Supplementary note: single and combined substitutions in an 86-residue three-helix-face minibinder against a receiver domain protein

The target is the cyclic-phosphate processing Receiver domain-containing protein, taken here as the chain below, which may be one domain of the full protein. Every structure and every outcome in this note is computed by a prediction model; none has been measured at the bench.

Target sequence: MELTKRLLFLDEIRYPIEAHHYTKQDIFLRKDWHIVRNYEQFVSRILEKGLPEMISFDHDLADEHYLNPDSQEFVEKTGYDCAKWLVEYCMDNYLDLPKFYCHSMNPVGKENIESLLKNFKNY

Starting binder sequence: QKELLELALKMLKKYDKKDAKKKERYAYAALSYLIKAMRLKFTSKDKIDIAIANRKYNDGLRLLKRYAKKNPGNKEVQKIIKKLEQ

Co-folded model of the target and the binder:
Amino acid sequence: MELTKRLLFLDEIRYPIEAHHYTKQDIFLRKDWHIVRNYEQFVSRILEKGLPEMISFDHDLADEHYLNPDSQEFVEKTGYDCAKWLVEYCMDNYLDLPKFYCHSMNPVGKENIESLLKNFKNY
Amino acid sequence: QKELLELALKMLKKYDKKDAKKKERYAYAALSYLIKAMRLKFTSKDKIDIAIANRKYNDGLRLLKRYAKKNPGNKEVQKIIKKLEQ
């Protein structure tokens, strides 16, 4: 914890400044964002450093490839999967959810993440 | 199964956010999530909505079962889980 990065930005390719451009949320201008690019990095960051003050989620983290409709899908995790893991982590440890935002431009993904997190934060 | 929805709604109505024990909060949040999923599934004919509802149902049930495993003294939660898994 040499650098206090209190905010966590989950996005495969973008930076907080890019999210600022289309969301107009000035929170993305802060300089204490830790950036994680996938599910594994998201989980590892929280396990190593604890819950951030706030998390901003994207939904689309990797190409979704179902080449075999019958096969088990095990490769690709989304921002929704990160949000599900976060709820489990907080439930298991009796922690409150951190503040959250969803900067995804995928409207279905954004709604899914928001409905999950709002449901659990507000209870 | 509308009976299952009614049972879940009865359990949720017993929950008063102002009086709820903090350790039970996540169980009732998971139950609320399941209720929303069941309502969506019962009211929509859109394939996308049904897929969303099935995913939310499974996720809510998984969360409720995870809570029950860590809180074995909560018999009401275990009772609803048995009904949900039939």

The starting design is a small helical protein that sets its second and third helices against the target, with a smaller contribution from the end of its first. The target site is mostly helical. At one end lies an aromatic and polar patch made of Asn119, Phe120 and the terminal Tyr123. In the middle, Val87, Met91, Leu116 and Phe120 offer a greasy surface. At the other end, Glu88, Asp92 and Asp96 carry negative charge. Binder helix 2 covers the first patch through Arg25, Tyr26, Tyr28, Ala29, Ser32 and Tyr33. Binder helix 3 runs along the middle and the acidic end through Asp59, Arg62, Leu63, Arg66 and Lys70. Binder residues Leu12 and Tyr15 add contacts to target Tyr123. Each variant below is compared with the running best, which at the outset is this starting design.

The first variant is S32Q + R55M + E76D. Binder Ser32, on helix 2, hydrogen-bonds to target Asn119 and rests against Tyr123; binder Arg55, on helix 3, lies against target Tyr80; binder Glu76, on helix 4, has no steady contact. It is S32Q + R55M + E76D that is being evaluated, and the resulting binder is predicted to be a far looser binder of the target than the running best. The model no longer places the binder with confidence, so no new contacts can be read. Glutamine is bulkier than serine and may crowd the Asn119 patch, but the three substitutions are not separated here. The starting design is kept.

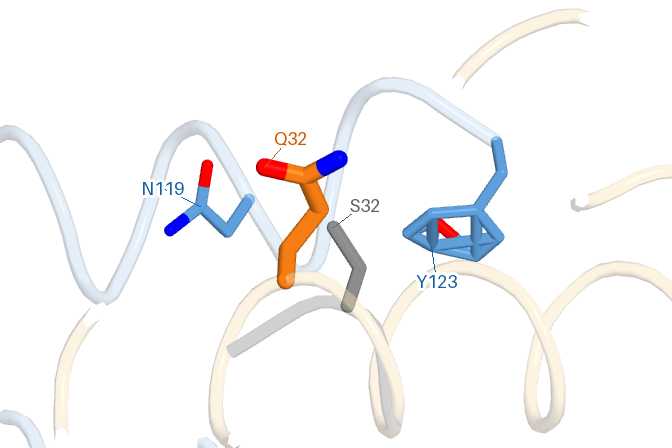
Binder substitution S32Q, with the old side chain in gray, the new one in orange and target residues Asn119 and Tyr123 in blue. These views use one predicted model apiece and draw its polar contacts as dashes; the text counts only contacts that most of the models share.

The next variant is A29N + L63Y. Binder Ala29, on helix 2, makes a backbone hydrogen bond to target Asn119 and touches Phe120 and Tyr123. Binder Leu63, in the middle of helix 3, packs against target Val87, Glu88 and Phe120. If I had to sum up A29N + L63Y in a word, it'd be neutral, by the model's estimate. Asn29 keeps the backbone bond and gains a hydrogen bond to target Asn122, but loses Tyr123. Tyr63 adds Met91 and Leu116 to its contacts. Elsewhere, binder Tyr28 and Ser32 lose their packing on Tyr123, so the gains and losses plausibly offset each other. The running best does not change.

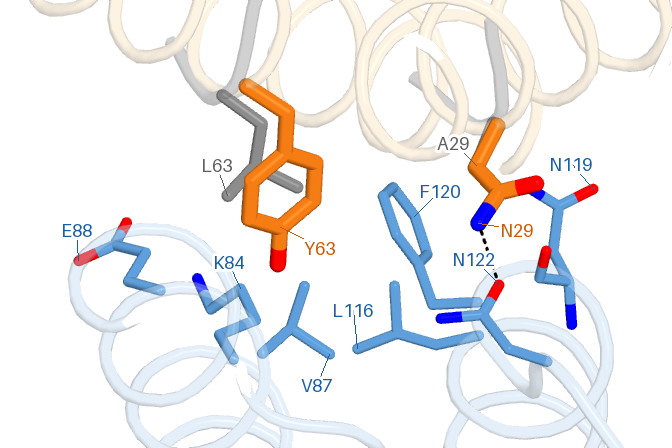
Binder substitutions L63Y and A29N, with target residues Lys84, Val87, Glu88, Leu116, Asn119, Phe120 and Asn122.

The variant Y15A + L63F again changes binder Leu63, with its packing on target Val87, Glu88 and Phe120, and also binder Tyr15, a loop residue that packs on target Tyr123 and hydrogen-bonds to its backbone. Entry type: variant. Change: Y15A + L63F. Verdict: strongly destabilizing for binding, as predicted. No reliable placement of the binder remains. Alanine cannot supply the aromatic ring or the hydroxyl that Tyr15 offers to Tyr123, which is a likely contributor, though this variant alone cannot divide the effect between the two positions. The starting design still stands.

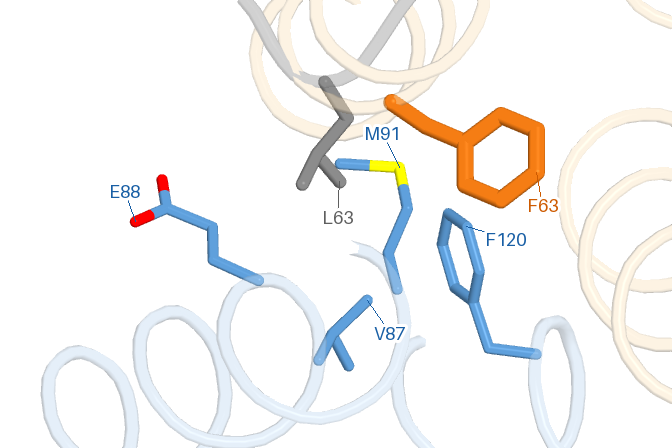
Binder substitution L63F, with the variant laid onto the earlier design's pose and target residues Val87, Glu88, Met91 and Phe120.

K70W is a single substitution near the end of binder helix 3, where Lys70 lies against target Asp92. The binder with K70W is predicted to underperform the running best by a wide margin. The model loses its confident arrangement of the two chains. The probable reason is charge: lysine is positive and suits an acidic neighbor, whereas tryptophan is large and uncharged. The substitution is not carried forward.

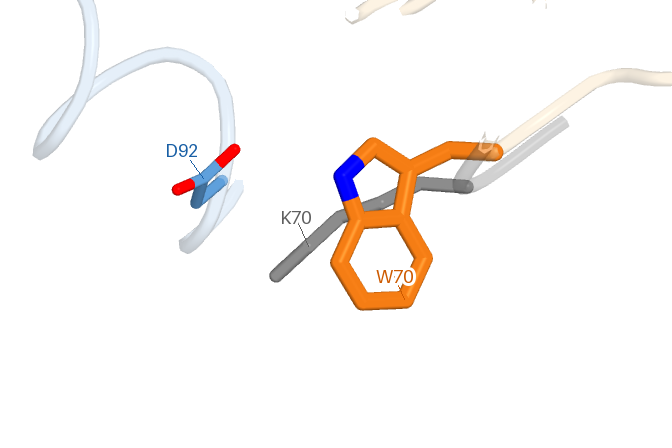
Binder substitution K70W, with target residue Asp92.

The variant I48H + L63F returns to binder position 63, where leucine packs on target Val87, Glu88 and Phe120, and adds a change at binder Ile48, on helix 3, which has no steady contact with the target. It is I48H + L63F that is being evaluated, and the resulting binder is predicted to be a tighter binder of the target than the running best. His48 still makes no steady contact. Phe63 keeps the old contacts and adds Lys84, Met91 and Leu116, while binder Arg55 gains contacts with Tyr80 and Asn112. A larger aromatic side chain probably fills the greasy middle of the site better, although a contribution from I48H cannot be excluded. This result also shifts suspicion for the Y15A + L63F failure toward Y15A. I48H + L63F becomes the running best.

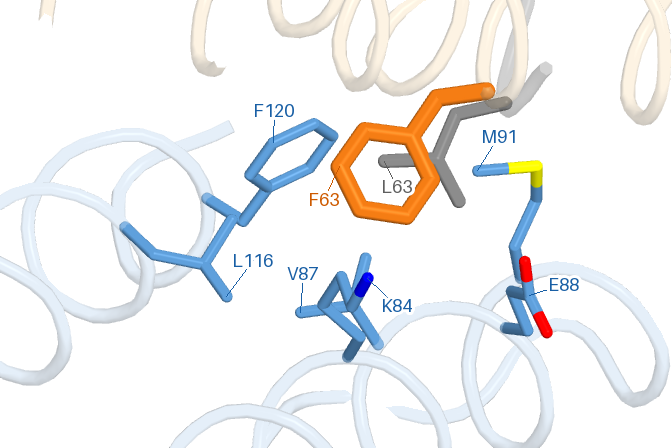
Binder substitution L63F, with target residues Lys84, Val87, Glu88, Met91, Leu116 and Phe120.

S32T + F63H is built on that new design. Binder Ser32 hydrogen-bonds to target Asn119, and binder Phe63 spans Lys84, Val87, Glu88, Met91, Leu116 and Phe120. If I had to sum up S32T + F63H in a word, it'd be worse, and the predicted drop is large. The interface is no longer modelled with confidence. Histidine is more polar than phenylalanine and likely suits this greasy surface less well, but the share due to S32T is unknown. The running best keeps Ser32 and Phe63.

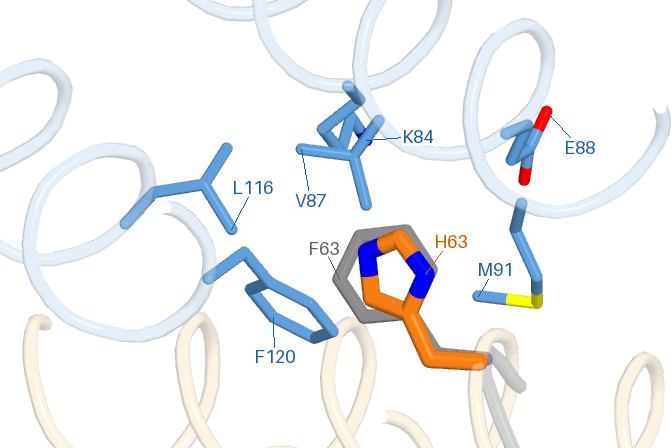
Binder substitution F63H, with the variant laid onto the earlier design's pose and target residues Lys84, Val87, Glu88, Met91, Leu116 and Phe120.

A29K takes binder Ala29, with its backbone hydrogen bond to target Asn119 and its packing on Phe120 and Tyr123, and puts a long charged side chain there. Entry type: variant. Change: A29K. Verdict: destabilizing for binding, in the model's prediction. Lys29 keeps the backbone bond and the Phe120 contact, and its side chain reaches the backbone of target Lys121. However, neighboring binder Arg25 loses its salt bridge with Asp96 and its contacts with Tyr123. Losing those probably costs more than the new bond returns. Ala29 stays.

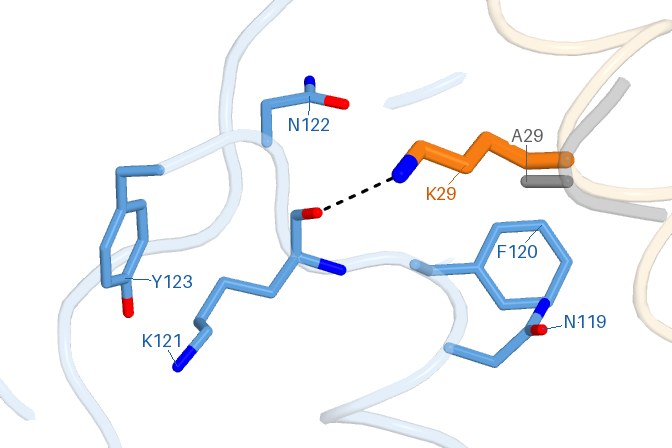
Binder substitution A29K, with target residues Asn119, Phe120, Lys121, Asn122 and Tyr123.

K70M revisits binder Lys70, which lies against target Asp92. The binder with K70M is predicted to underperform the running best. Met70 still packs on Asp92 and adds a contact with target Tyr94, so contact is not what is missing. The loss of positive charge beside an acidic residue is the likelier cause, in keeping with the result for tryptophan at this position. Lys70 is retained.

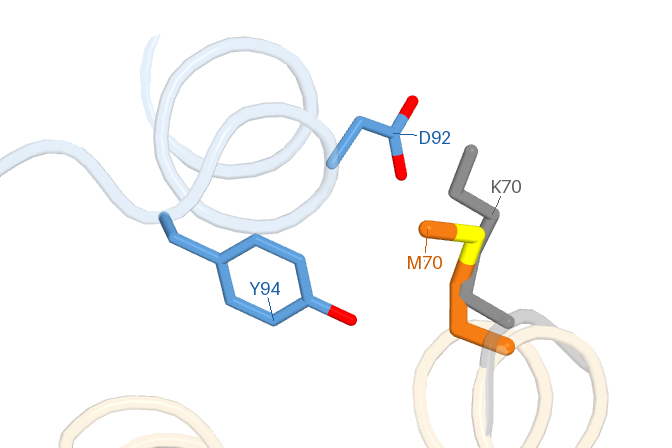
Binder substitution K70M, with target residues Asp92 and Tyr94.

A29V places a modestly larger, greasy side chain at binder position 29, where alanine makes its backbone bond to target Asn119 and touches Phe120 and Tyr123. It is A29V that is being evaluated, and the resulting binder is predicted to be a far looser binder of the target than the running best. The model finds no dependable placement, so there are no contacts to explain the result. Size alone is not a sufficient account, since the longer lysine does less harm here. The running best is unchanged.

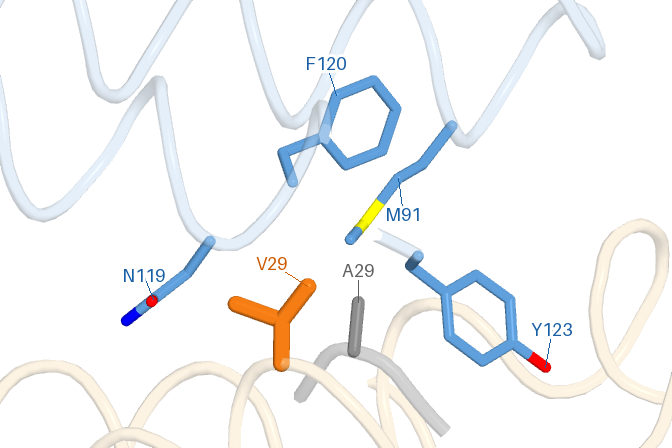
Binder substitution A29V, with target residues Met91, Asn119, Phe120 and Tyr123.

Y26W changes a helix 2 residue of the binder. Tyr26 packs on target Cys90, Met91 and Phe120 and hydrogen-bonds to the backbone of Leu95. If I had to sum up Y26W in a word, it'd be neutral, on the model's reckoning. Trp26 keeps all three packing contacts but loses the hydrogen bond to Leu95. The larger aromatic surface may make up for that bond. With no clear gain, Tyr26 remains.

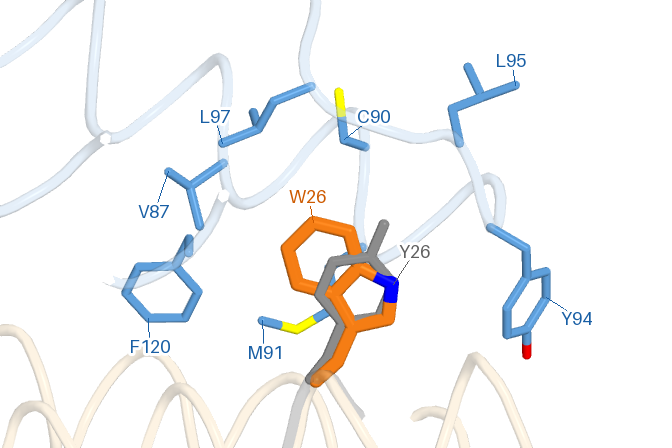
Binder substitution Y26W, with target residues Val87, Cys90, Met91, Tyr94, Leu95, Leu97 and Phe120.

R66K swaps one positive side chain for another on binder helix 3, where Arg66 forms salt bridges with target Glu88 and Asp92. Entry type: variant. Change: R66K. Verdict: predicted to be destabilizing for binding. Lys66 keeps the salt bridge with Asp92 and still packs on Glu88, Met91 and Asp92, but the salt bridge with Glu88 is gone. Arginine's larger charged group is probably better able to serve two acidic partners at once. Arg66 is kept.

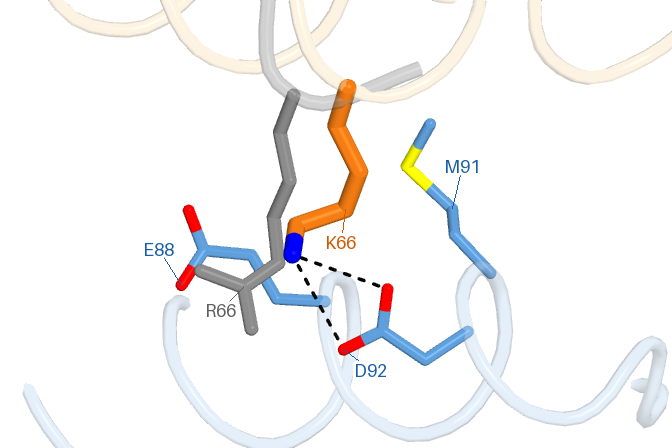
Binder substitution R66K, with target residues Glu88, Met91 and Asp92.

D19Q + E24D + D46S changes three binder residues that have no steady contact with the target: Asp19 and Asp46 in loops, and Glu24 on helix 2. The binder with D19Q + E24D + D46S is predicted to outbind the running best. None of the new residues touches the target either, and binder Arg55 even loses its contacts with Tyr80 and Asn112, so the contacts do not explain the gain. Two negative charges are removed from a binder that faces several acidic target residues, which may help at a distance, but this is tentative. The three substitutions enter the running best together.

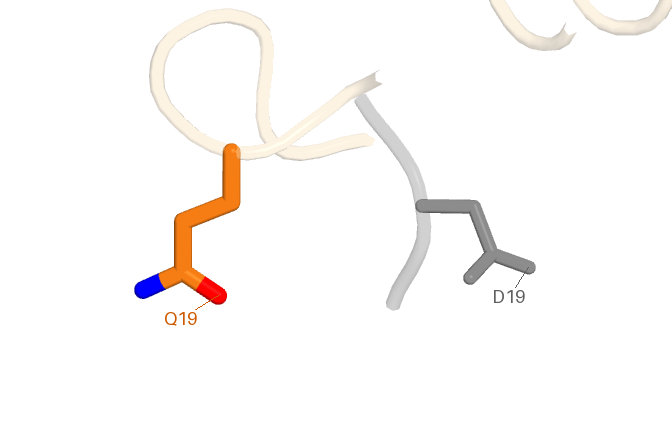
Binder substitution D19Q, with the old binder laid onto the new pose; no target residue is close enough to be drawn.

L12K alters binder helix 1, where Leu12 packs on target Tyr123. It is L12K that is being evaluated, and the resulting binder is predicted to be a looser binder of the target than the running best. Lys12 makes no steady contact, and binder Ala29 and Ser32 also lose their packing on Tyr123. A charged side chain is probably a poor replacement for a greasy one against this aromatic ring. Leu12 stays.

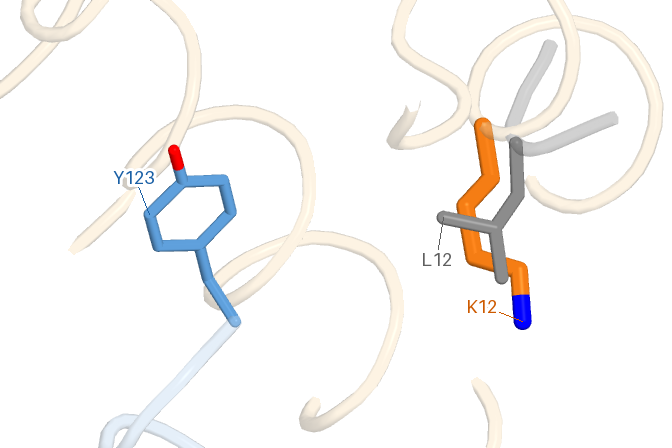
Binder substitution L12K, with target residue Tyr123.

Y28A + Y33R + R66K changes three contact residues of the binder. Tyr28 packs on target Tyr123; Tyr33 hydrogen-bonds to Tyr80 and packs on Leu116, Asn119 and Phe120; Arg66 bridges Glu88 and Asp92. If I had to sum up Y28A + Y33R + R66K in a word, it'd be worse, with a large predicted loss. No confident interface survives. R66K alone gives a smaller drop in the earlier background, so the loss of one or both tyrosine rings probably adds to the damage. Which one matters more is not resolved. The running best is untouched.

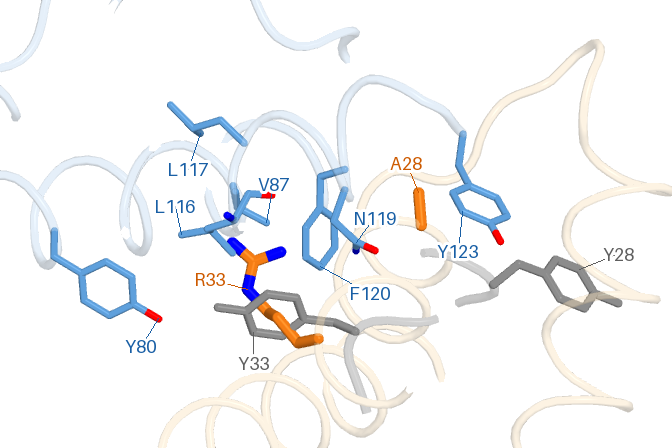
Binder substitutions Y33R and Y28A, with the variant laid onto the earlier design's pose and target residues Tyr80, Val87, Leu116, Leu117, Asn119, Phe120 and Tyr123.

R55M is tested by itself on binder helix 3, where Arg55 now makes only marginal contact with target Tyr80 and Asn112. Entry type: variant. Change: R55M. Verdict: stabilizing for binding, as predicted. Met55 packs steadily on Tyr80. A flexible, uncharged side chain likely suits that aromatic ring better than an arginine with no acidic partner there. The result also makes R55M an unlikely culprit in the failed S32Q + R55M + E76D variant, though the background differs. R55M joins the running best.

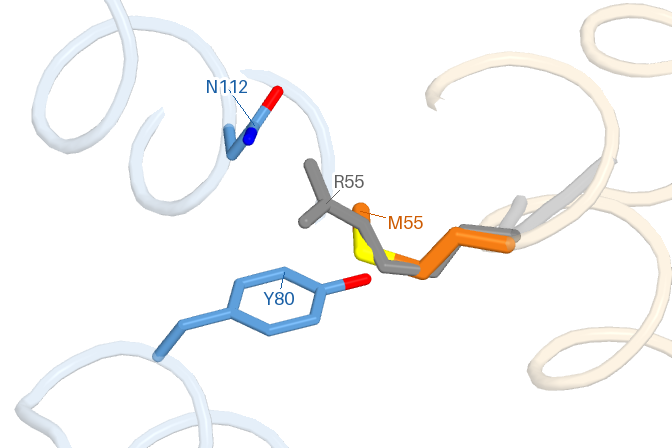
Binder substitution R55M, with target residues Tyr80 and Asn112.

A29K is tried again in this improved background, where binder Ala29 has the same contacts with target Asn119, Phe120 and Tyr123 as before. The binder with A29K is predicted to underperform the running best. Lys29 hydrogen-bonds to the backbone of Asn119 and Lys121, yet binder Arg25 and Tyr28 lose their contacts with Tyr123. As before, the added bonds probably do not repay the disturbance around that tyrosine. Ala29 is kept.

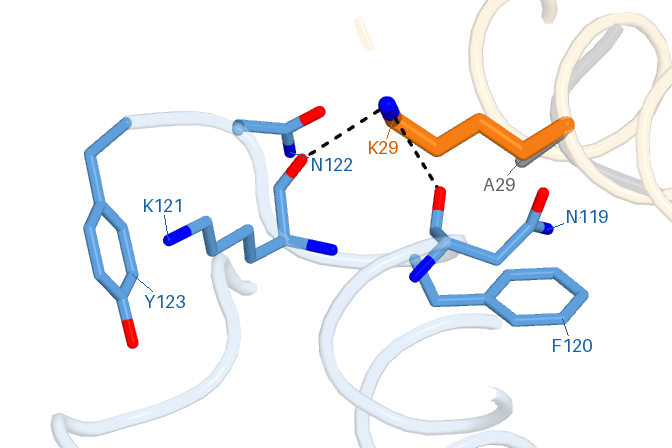
Binder substitution A29K, with target residues Asn119, Phe120, Lys121, Asn122 and Tyr123.

Y67W concerns binder Tyr67, on helix 3, which only grazes target Met91. It is Y67W that is being evaluated, and the resulting binder is predicted to be as tight a binder of the target as the running best. Trp67 packs on Met91 and binder Ala30 gains a contact with Phe120, but these additions bring no clear benefit; the contacts do not say why. Tyr67 remains.

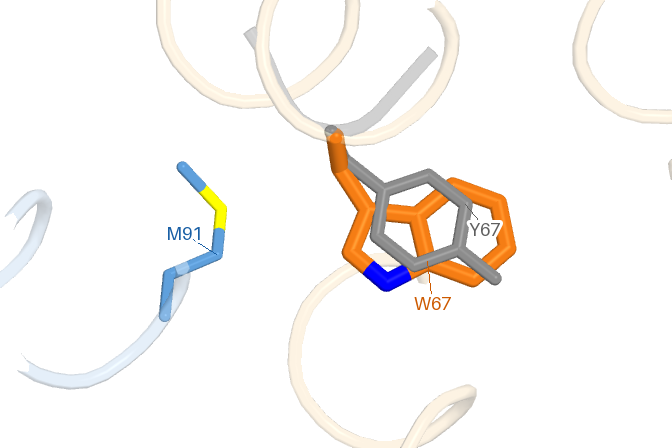
Binder substitution Y67W, with target residue Met91.

The overall best is therefore the design carrying D19Q, E24D, D46S, I48H, R55M and L63F, and it is predicted to bind far better than the starting design.

Best binder sequence: QKELLELALKMLKKYDKKQAKKKDRYAYAALSYLIKAMRLKFTSKSKHDIAIANMKYNDGLRFLKRYAKKNPGNKEVQKIIKKLEQ

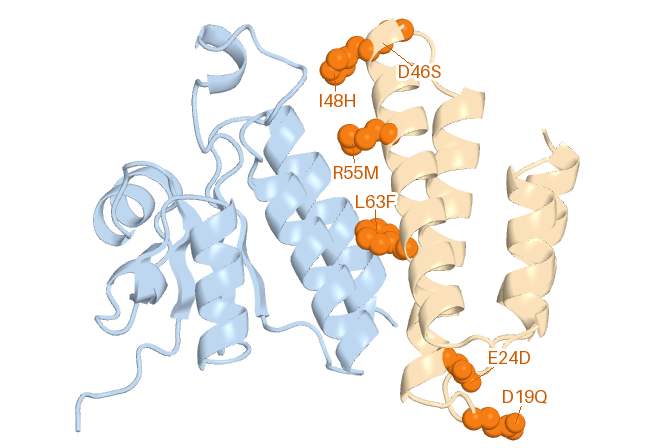
The whole final complex, with the target in pale blue, the binder in pale orange and the side chains that differ from the start as orange spheres.

Taken together, the predictions favor a binder that answers three parts of this target differently. The greasy middle, formed by target Val87, Met91, Leu116 and Phe120, favors a large aromatic side chain at binder position 63. Phenylalanine is the choice in the best design, tyrosine is tolerated alongside A29N, and histidine appears in a failed pair; none of these is tested alone. Binder Tyr26 supports the same region, and tryptophan serves there about equally well. Near target Tyr80, methionine at binder position 55 is favored over arginine.

The acidic end favors positive charge. Binder Arg66 is preferred to lysine opposite Glu88 and Asp92, and binder Lys70 should keep its charge beside Asp92, since both uncharged replacements are predicted to weaken binding.

The Asn119 and Tyr123 patch favors close, undisturbed packing. Binder position 29 is best left as alanine: lysine and valine are both predicted to hurt, and asparagine is only neutral in company with L63Y. Binder Leu12 should stay greasy. Binder Ser32, Tyr15, Tyr28 and Tyr33 are prudent to keep, but their replacements fail only in combinations, so their individual weight is uncertain. Finally, residues away from the interface deserve attention too: trimming negative charge there may help, although that lesson rests on one combined variant that the contacts do not explain.